An aspartate on a loop of the target, a DUF3240 domain-containing protein, offers its carboxylate to several hydrogen-bond donors of the binder at once. Beside it lies a hydrophobic stretch of strand, with a short helix nearby. The binder is a 120-residue nanobody. All structures and binding effects described here are predicted by computer, not measured in a laboratory.

Target: MIIITKIKFNVTLGLENSNWDLFCIEKELELDFIPDIEDIIEDNGLHFKIESRKFNILERYVTIYLKDYTLINDTVKKDVLKRMEDSGWYYRDPAAYKLLEL

Starting nanobody: EVQLVESGGGLVQAGGSLRLSCAASGFTDGNYNAYWYRQAPGKEREWVAAITGSGNKVYADSVKGRFTISRDNSKNTVYLQMNSLKPEDTAVYYCNVGKKLSGSSFEFYWGQGTQVTVSS

A model of the two together, with the target as the first chain:
């Protein structure tokens, strides 16, 4: 039996040089399994650890919250953001596209 | 526990000004991003302006130069100063806040909106 589950991966990106500027980025997909806490997600050469899961029973999807990801400098920031955008991640914060391009 | 209440809307003539307020209760600090959205009847909700926890500001092209977002963390209040208003600015304006919570979750909260009507 194969059950297809709607998954929302969610990670907070932080800037090393900003204590209060945090940006939420998300990717939606369907899997025939639900990854568990402490599992490592590899996506386009990036690695994220699962920290928690929230099951939305009414809307029938699972949000998987990944451990925060700190962008330590401009070179890392540009590389990480490019890889995530190329792999279908999108910002939940509408301002992020303008602020992070700086 | 978290509530956002918009105020300051009303009827104004084209070329006029209004200042919207968003009072945020249930937050203990200014560590959140705040946004203004608007929705005209029969149209999709659109983003208008944003201010980050550190005070960085960005605007939609349609309001740049006319609208100014600001915040007063001592009052947990976010403002939208709207100048040179046009009839096409007529909409319900919504406050939205994004805040990082424990357990790596990031949540968004919405107010119920305030009506802005710009007559020609």
């Amino acid at each position: 039996m194969i059950i297809i589950t709607k998954i929302k991966f969610n990670v907070t990106l932080g800037l090393e040089n900003s204590n209060w500027d945090l940006f939420c980025i998300e990717k939606e997909l369907e899997l025939d399994f639900i990854p568990d806490i402490e599992d490592i997600i590899e996506d386009n050469g990036l690695h994220f650890k699962i920290e928690s899961r929230k099951f939305n029973i009414l809307e029938r999807y699972v949000t998987i919250y990944l451990k925060d990801y700190t962008l330590i400098n401009d070179t890392v920031k540009k590389d990480v953001l490019k890889r995530m955008e190329d792999s279908g991640w999108y910002y939940r914060d509408p301002a992020a596209y303008k602020l992070l391009e700086l | 526990e978290v509530q956002l209440v918009e105020s300051g809307g009303g009827l104004v003539q084209a070329g006029g000004s209004l200042r919207l307020s968003c009072a945020a209760s249930g937050f203990t600090d200014g560590n959140y991003n705040a946004y203004w959205y608007r929705q005209a009847p029969g149209k999709e909700r659109e983003w208008v302006a944003a201010i980050t926890g550190s005070g960085n500001k960005v605007y939609a092209d349609s309001v740049k130069g006319r609208f100014t977002i600001s915040r007063d963390n001592s009052k947990n209040t976010v403002y939208l100063q709207m100048n040179s208003l046009k009839p096409e600015d007529t909409a319900v304006y919504y406050c939205n806040v994004g805040k990082k919570l424990s357990g790596s979750s990031f949540e968004f909260y919405w107010g119920q909106g305030t009506q802005v009507t710009v007559s020609s």

Residues are numbered sequentially along each chain, not by an antibody scheme. The aspartate is target D21, held by the nanobody's CDR2. CDR3 covers target T12, L22 and C24, while CDR1 and the framework meet the region from target D93 to K98. Every swap is in the nanobody, and each mutant is compared with the template, the best design so far.

## Mutant 1

Y35L+S105D is predicted to bind about as tightly as the starting template. In CDR1, Y35 hydrogen-bonds to target D93 and rests against D93 and P94, whereas leucine touches A95 instead. In CDR3, D105 keeps the serine's contact with target Y65, adding a hydrogen bond to it and a salt bridge to R92. Gains and losses may cancel, and the template stays.

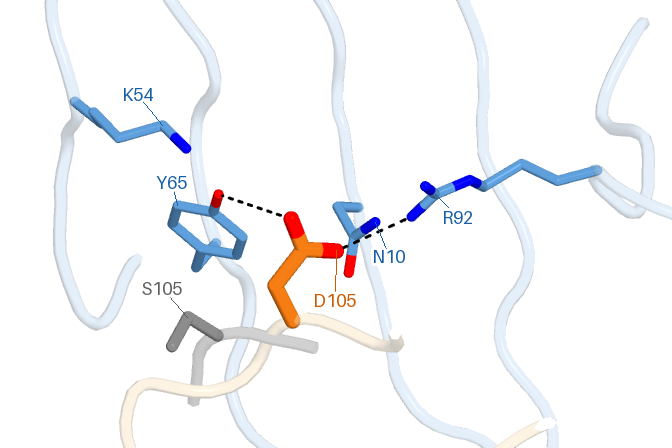
S105D with target N10, K54, Y65 and R92; in the close-ups, the old side chain is gray, the new one orange and the target's residues blue. The close-ups each come from a single predicted structure, whose polar contacts are dashed; the text counts only contacts that most of the models share.

## Mutant 2

N31E has no predicted effect. This CDR1 residue leans on target W20 as either asparagine or glutamate. The added charge finds no partner, which may explain the indifference.

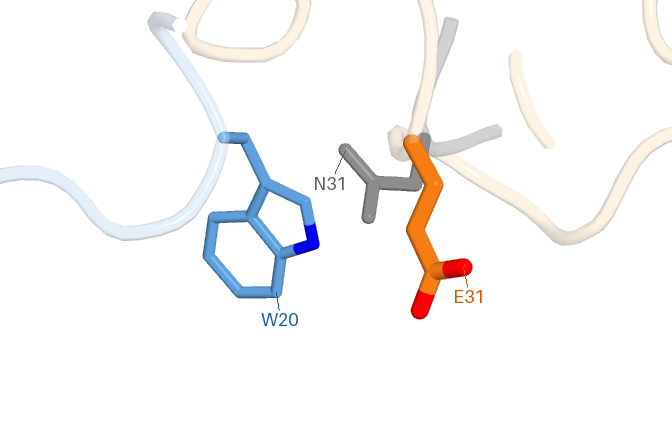
N31E beside target W20.

## Mutant 3

N56Y+F108W is predicted to be harmless but no help. In CDR2, tyrosine trades the asparagine's hydrogen bond to target D21 for nonpolar contact with L99. In CDR3, tryptophan lies against target R92 and D93 as phenylalanine does, while the nanobody's K100 and F106 both lose touch with target L22. Neither swap is kept.

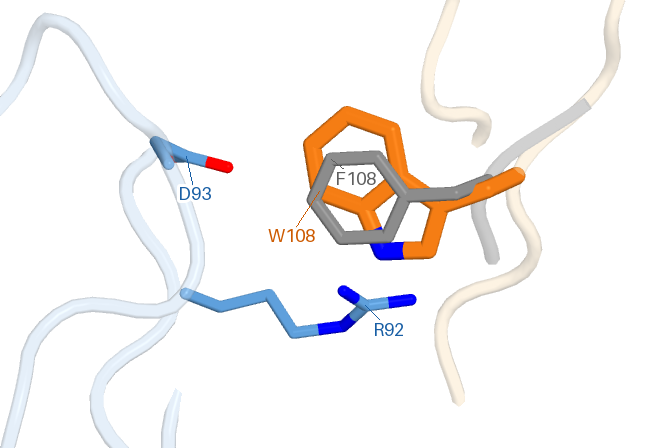
F108W with target R92 and D93.

## Mutant 4

With F106W+F108Y, predicted binding is again unchanged. F106 in CDR3 covers target T12, L22 and C24. Tryptophan retains L22 and C24, reaches F23 and hydrogen-bonds to T12, as its indole NH allows. Y108 keeps target R92 but leaves D93, so one swap may offset the other.

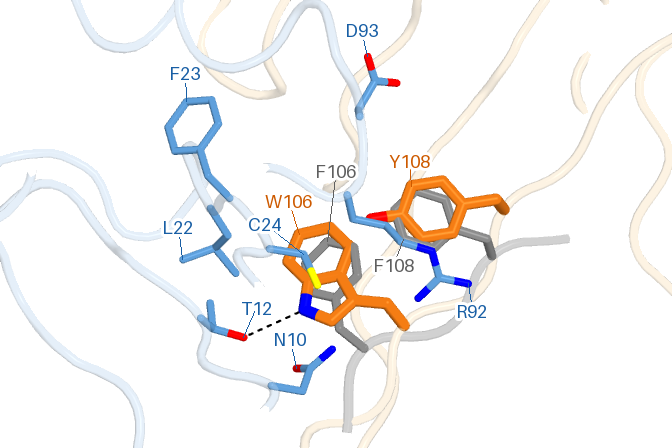
F106W+F108Y with target T12, L22, F23, C24, R92 and D93.

## Mutant 5

F106L is predicted to be harmless. Leucine covers the same target residues as phenylalanine and touches F23 too, although the nanobody's S104 loses its hydrogen bond to target E51. This patch seems to accept a branched hydrophobic side chain as readily as a ring.

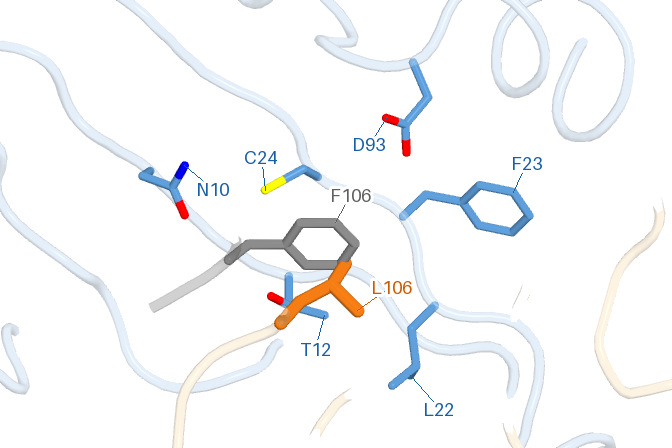
F106L against target T12, L22, F23 and C24.

## Mutant 6

N56R brings neither a predicted gain nor a loss. Arginine replaces the hydrogen bond to target D21 with a salt bridge and extends to L102. Pairing charges often yields little at a protein surface, because both groups must shed water.

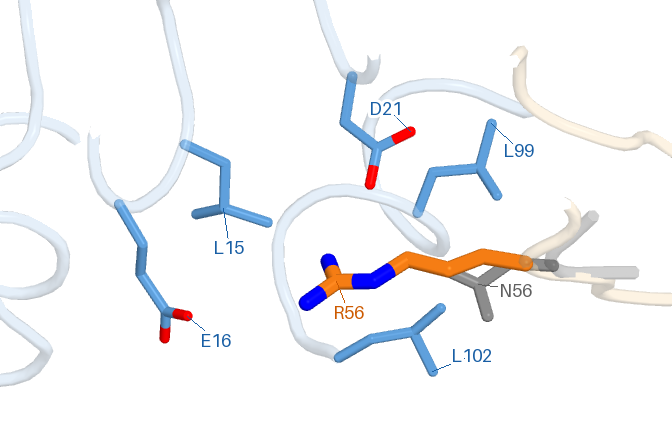
N56R with target D21, L99 and L102.

## Mutant 7

T52S is predicted to bind more tightly and becomes the template. In CDR2, threonine hydrogen-bonds to target D21 and presses against D21, F23 and L99. Serine, one methyl group smaller, keeps the hydrogen bond and the L99 contact. Meanwhile the nanobody's N33 and Y35 reach target L99, and Y35 also meets A96. A plausible reading is that removing the methyl lets CDR1 settle against the helix.

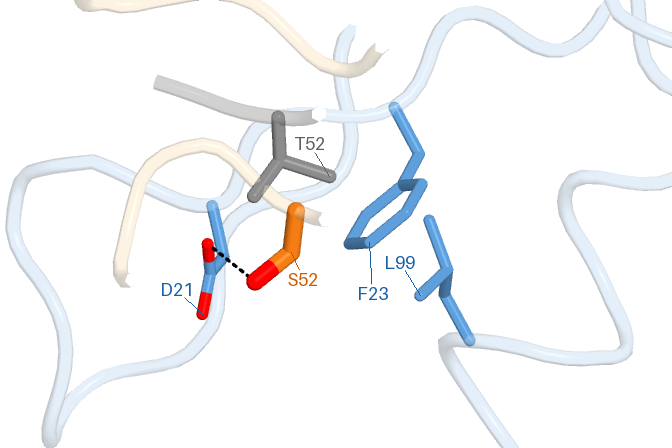
T52S with target D21, F23 and L99.

## Mutant 8

S102R makes no predicted difference. Neither serine nor arginine at this CDR3 position keeps steady contact with the target, so the new charge presumably stays in solvent.

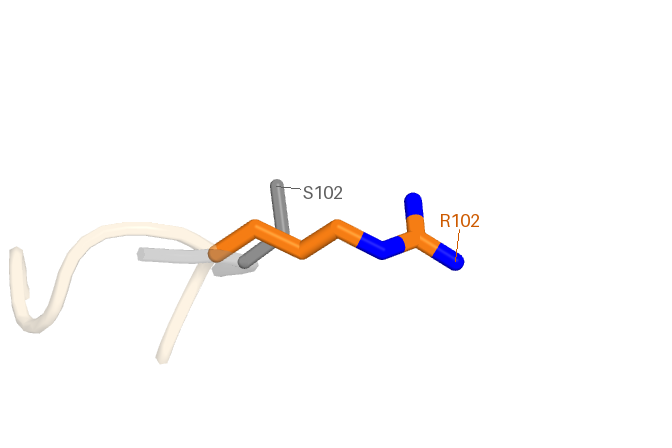
S102R, with no target residue near enough to draw.

## Mutant 9

For K100R, the predicted effect is neutral. In this template the CDR3 lysine already hydrogen-bonds to target T12, lies along T12 and L22, and forms a salt bridge with D68. Arginine reproduces all of this and adds nothing, so lysine stays.

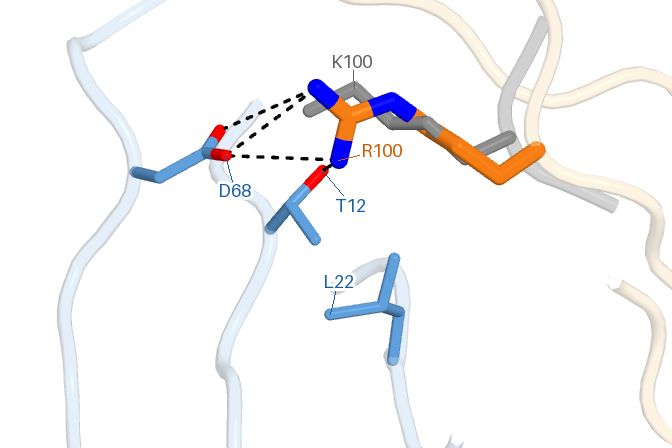
K100R with target T12, L22 and D68.

## Mutant 10

F106W+F108Y, now on the S52 template, again leaves predicted binding level. W106 covers target T12, L22, F23 and C24 and hydrogen-bonds to T12, but the nanobody's K100 loses its own bond to that threonine. Y108 retains target R92 while giving up C24 and D93. The pair appears to rearrange contacts without improving them.

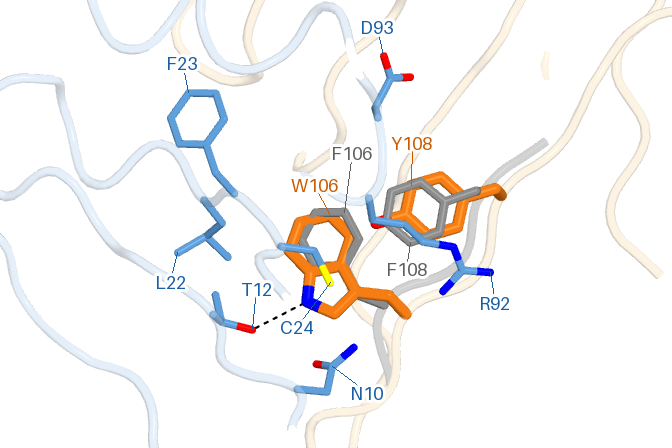
F106W+F108Y beside target T12, L22, F23, C24, R92 and D93.

## Mutant 11

S52T+S102A is predicted to bind more weakly. A102, like serine, makes no steady contact. The restored threonine again presses on target D21 and F23, while the nanobody's N33 loses target L99 and its Y35 loses A95 and A96. This largely reverses mutant 7, making the methyl group the likely cause. More contact at one position can mean a poorer fit overall.

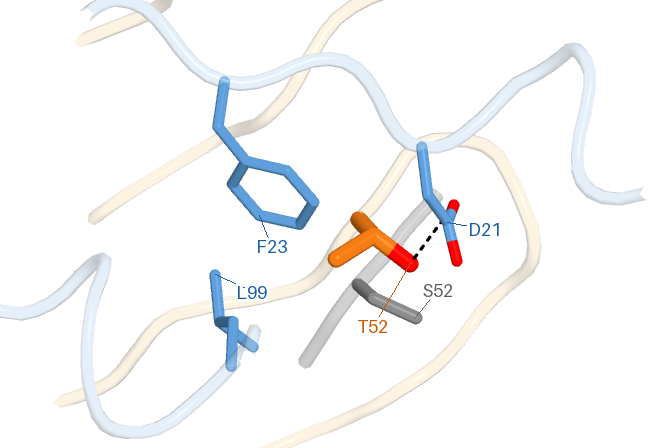
S52T with target D21, F23 and L99.

## Mutant 12

Y35A is predicted to be harmful. The tyrosine spans target D93, A95, A96 and L99, whereas alanine only grazes A95, and the nanobody's F108 also slips off target C24. Removing the ring probably leaves a gap against the helix. Leucine, tolerated in mutant 1 alongside another swap, may retain enough bulk to avoid this.

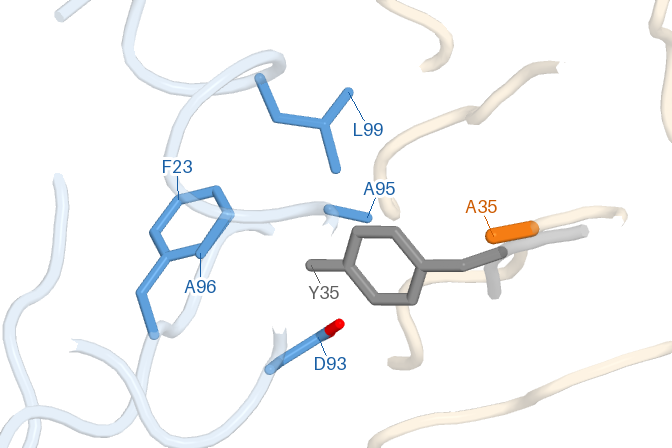
Y35A with target D93, A95, A96 and L99.

## Mutant 13

N31S+N96S leaves predicted binding where it is. S31 still touches target W20, and position 96, at the base of CDR3, only brushes target D93 with either side chain. Both positions appear peripheral.

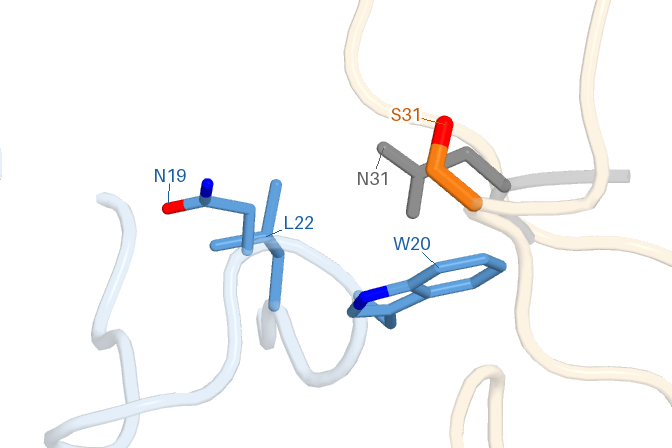
N31S with target N19, W20 and L22.

## Mutant 14

F106M+F108Y gives a predicted loss. Of the phenylalanine's partners, target T12, L22, F23 and C24, methionine holds only C24. Y108 stays against target R92 and D93 but loses C24. Because F108Y is tolerated beside W106, suspicion falls on the flexible methionine leaving the patch uncovered, though neither swap is tested alone.

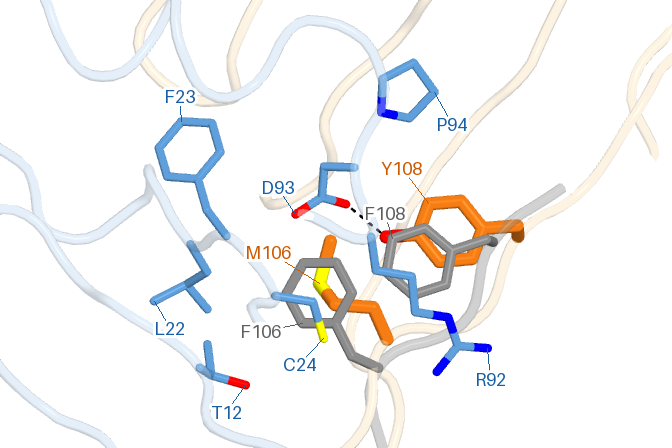
F106M+F108Y with target T12, L22, F23, C24, R92 and D93.

## Mutant 15

The predicted effect of N56S+F106W is positive, and both swaps enter the template. N56 here rests on target L102, while serine only skirts D21, L99 and L102. W106 covers target L22, F23 and C24 and hydrogen-bonds to T12, as the nanobody's K100 again loses that bond. Tryptophan may help once it is free of F108Y, or the smaller residue at 56 may ease the fit. The credit cannot be divided.

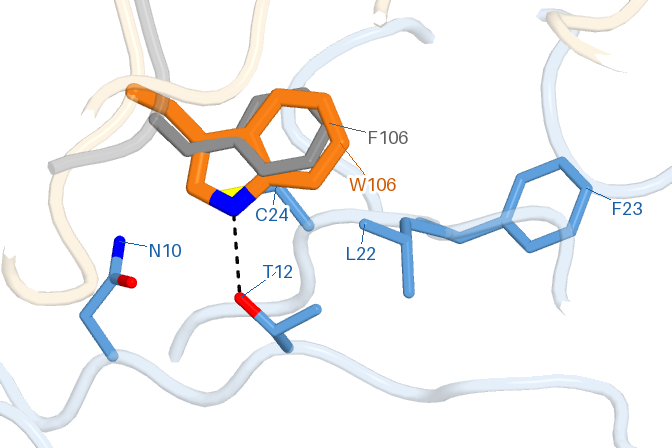
F106W with target T12, L22, F23 and C24.

## Mutant 16

F108W is predicted to weaken binding. Both rings touch target C24, R92 and D93, but with tryptophan the nanobody's Y35 loses target A96, and its framework Y37 shifts a hydrogen bond from the A95 backbone to D93. The larger ring may disturb its neighbors. Any such cost could depend on context, since mutant 3 carries this swap with no net predicted loss.

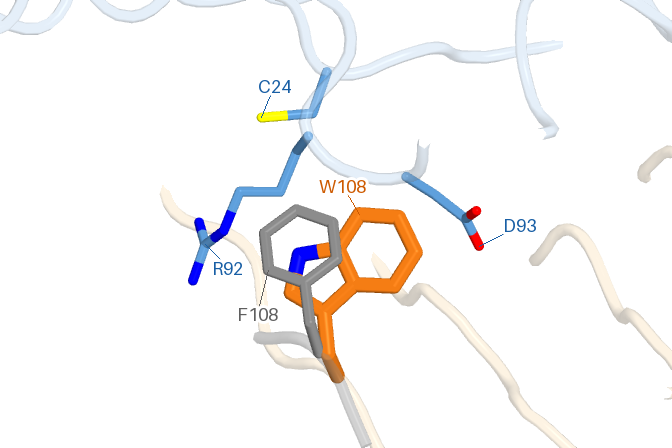
F108W against target C24, R92 and D93.

## Mutant 17

G53A+K100R yields a predicted gain and becomes the template. Position 53 in CDR2 scarcely reaches target D21 either way, though alanine could stiffen the loop. K100 in the outgoing template merely lies along target T12 and L22, and arginine adds back the hydrogen bond to T12 and the salt bridge to D68. That could explain the contrast with mutant 9, where lysine already makes both, but a contribution from A53 cannot be excluded.

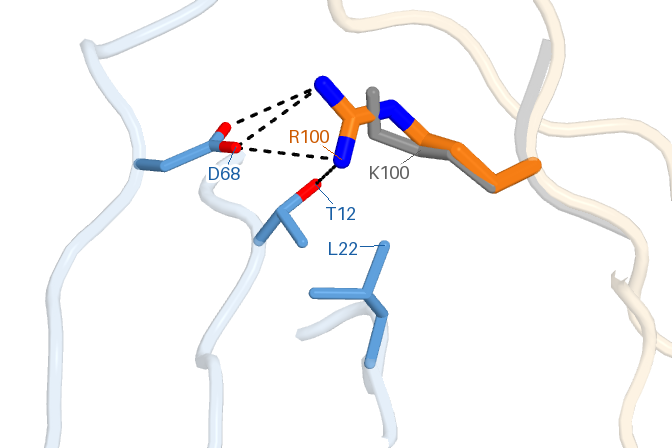
K100R beside target T12, L22 and D68.

## Mutant 18

K57T+F108W is predicted to be harmful. Position 57 in CDR2 hardly meets target L102 as lysine or threonine, and W108 keeps the phenylalanine's contacts with target C24, R92 and D93. The contacts do not explain the loss, although mutant 16 points toward the tryptophan.

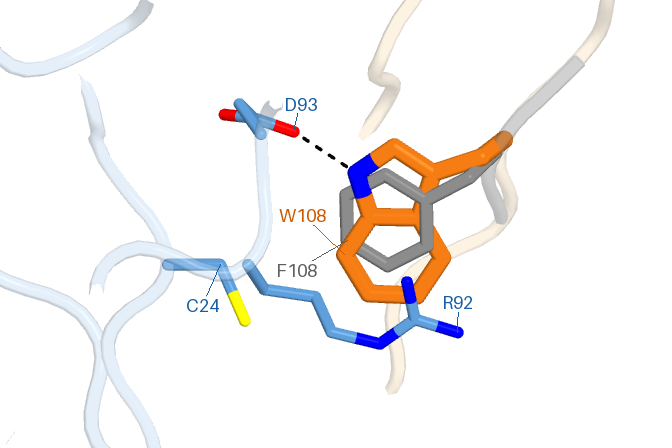
F108W beside target C24, R92 and D93.

## Mutant 19

S52N+S104W is predicted to bind far more weakly. In the template, the nanobody's S52 hydrogen-bonds to target D21 and touches L99, while S104 in CDR3 hydrogen-bonds to target E51 and rests on Y65. The mutant cannot be placed reliably on the target, so its contacts are unknown. Both swaps replace a small hydroxyl side chain with something larger, and either could disrupt the fit.

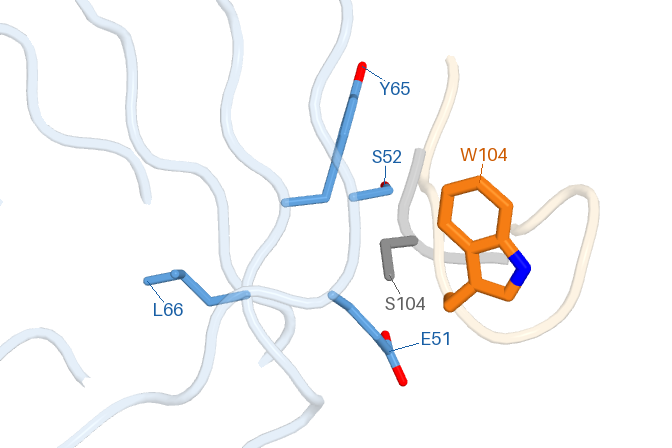
S104W with target E51, S52, Y65 and L66.

## What the target favors

The best design is mutant 17, which carries T52S+G53A+N56S+K100R+F106W. It is predicted to bind far more tightly than the starting nanobody, and its interface is modelled with moderate confidence.

Final nanobody: EVQLVESGGGLVQAGGSLRLSCAASGFTDGNYNAYWYRQAPGKEREWVAAISASGSKVYADSVKGRFTISRDNSKNTVYLQMNSLKPEDTAVYYCNVGKRLSGSSWEFYWGQGTQVTVSS

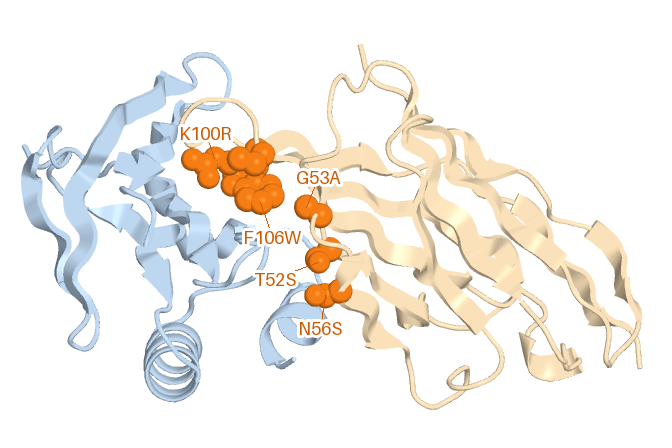
The final complex, with the target pale blue, the nanobody pale orange and the side chains that differ from the start as orange spheres.

At target D21, the predictions favor small hydrogen-bond donors, supplied by the nanobody's S52 and S54. Serine over threonine at 52 is the only predicted gain traced to a single swap. Against the target helix bearing A96, K98 and L99, they favor bulk at nanobody position 35, supported by W47, A50 and V58.

The target patch of T12, L22, F23 and C24 suits a hydrophobic residue at 106 that covers it broadly. Phenylalanine and leucine serve, and tryptophan adds a hydrogen bond. Beside it, a long cation at 100, arginine in the best design, links target T12 and D68. Phenylalanine is the preferred ring at 108, against target C24, R92 and D93, and the nanobody's S104 supplies a hydroxyl for target E51.

The predictions argue against threonine at 52, alanine at 35 and tryptophan at 108, and against the pairs F106M+F108Y and S52N+S104W. Adding charge at nanobody position 31, 56 or 102 brings no predicted benefit.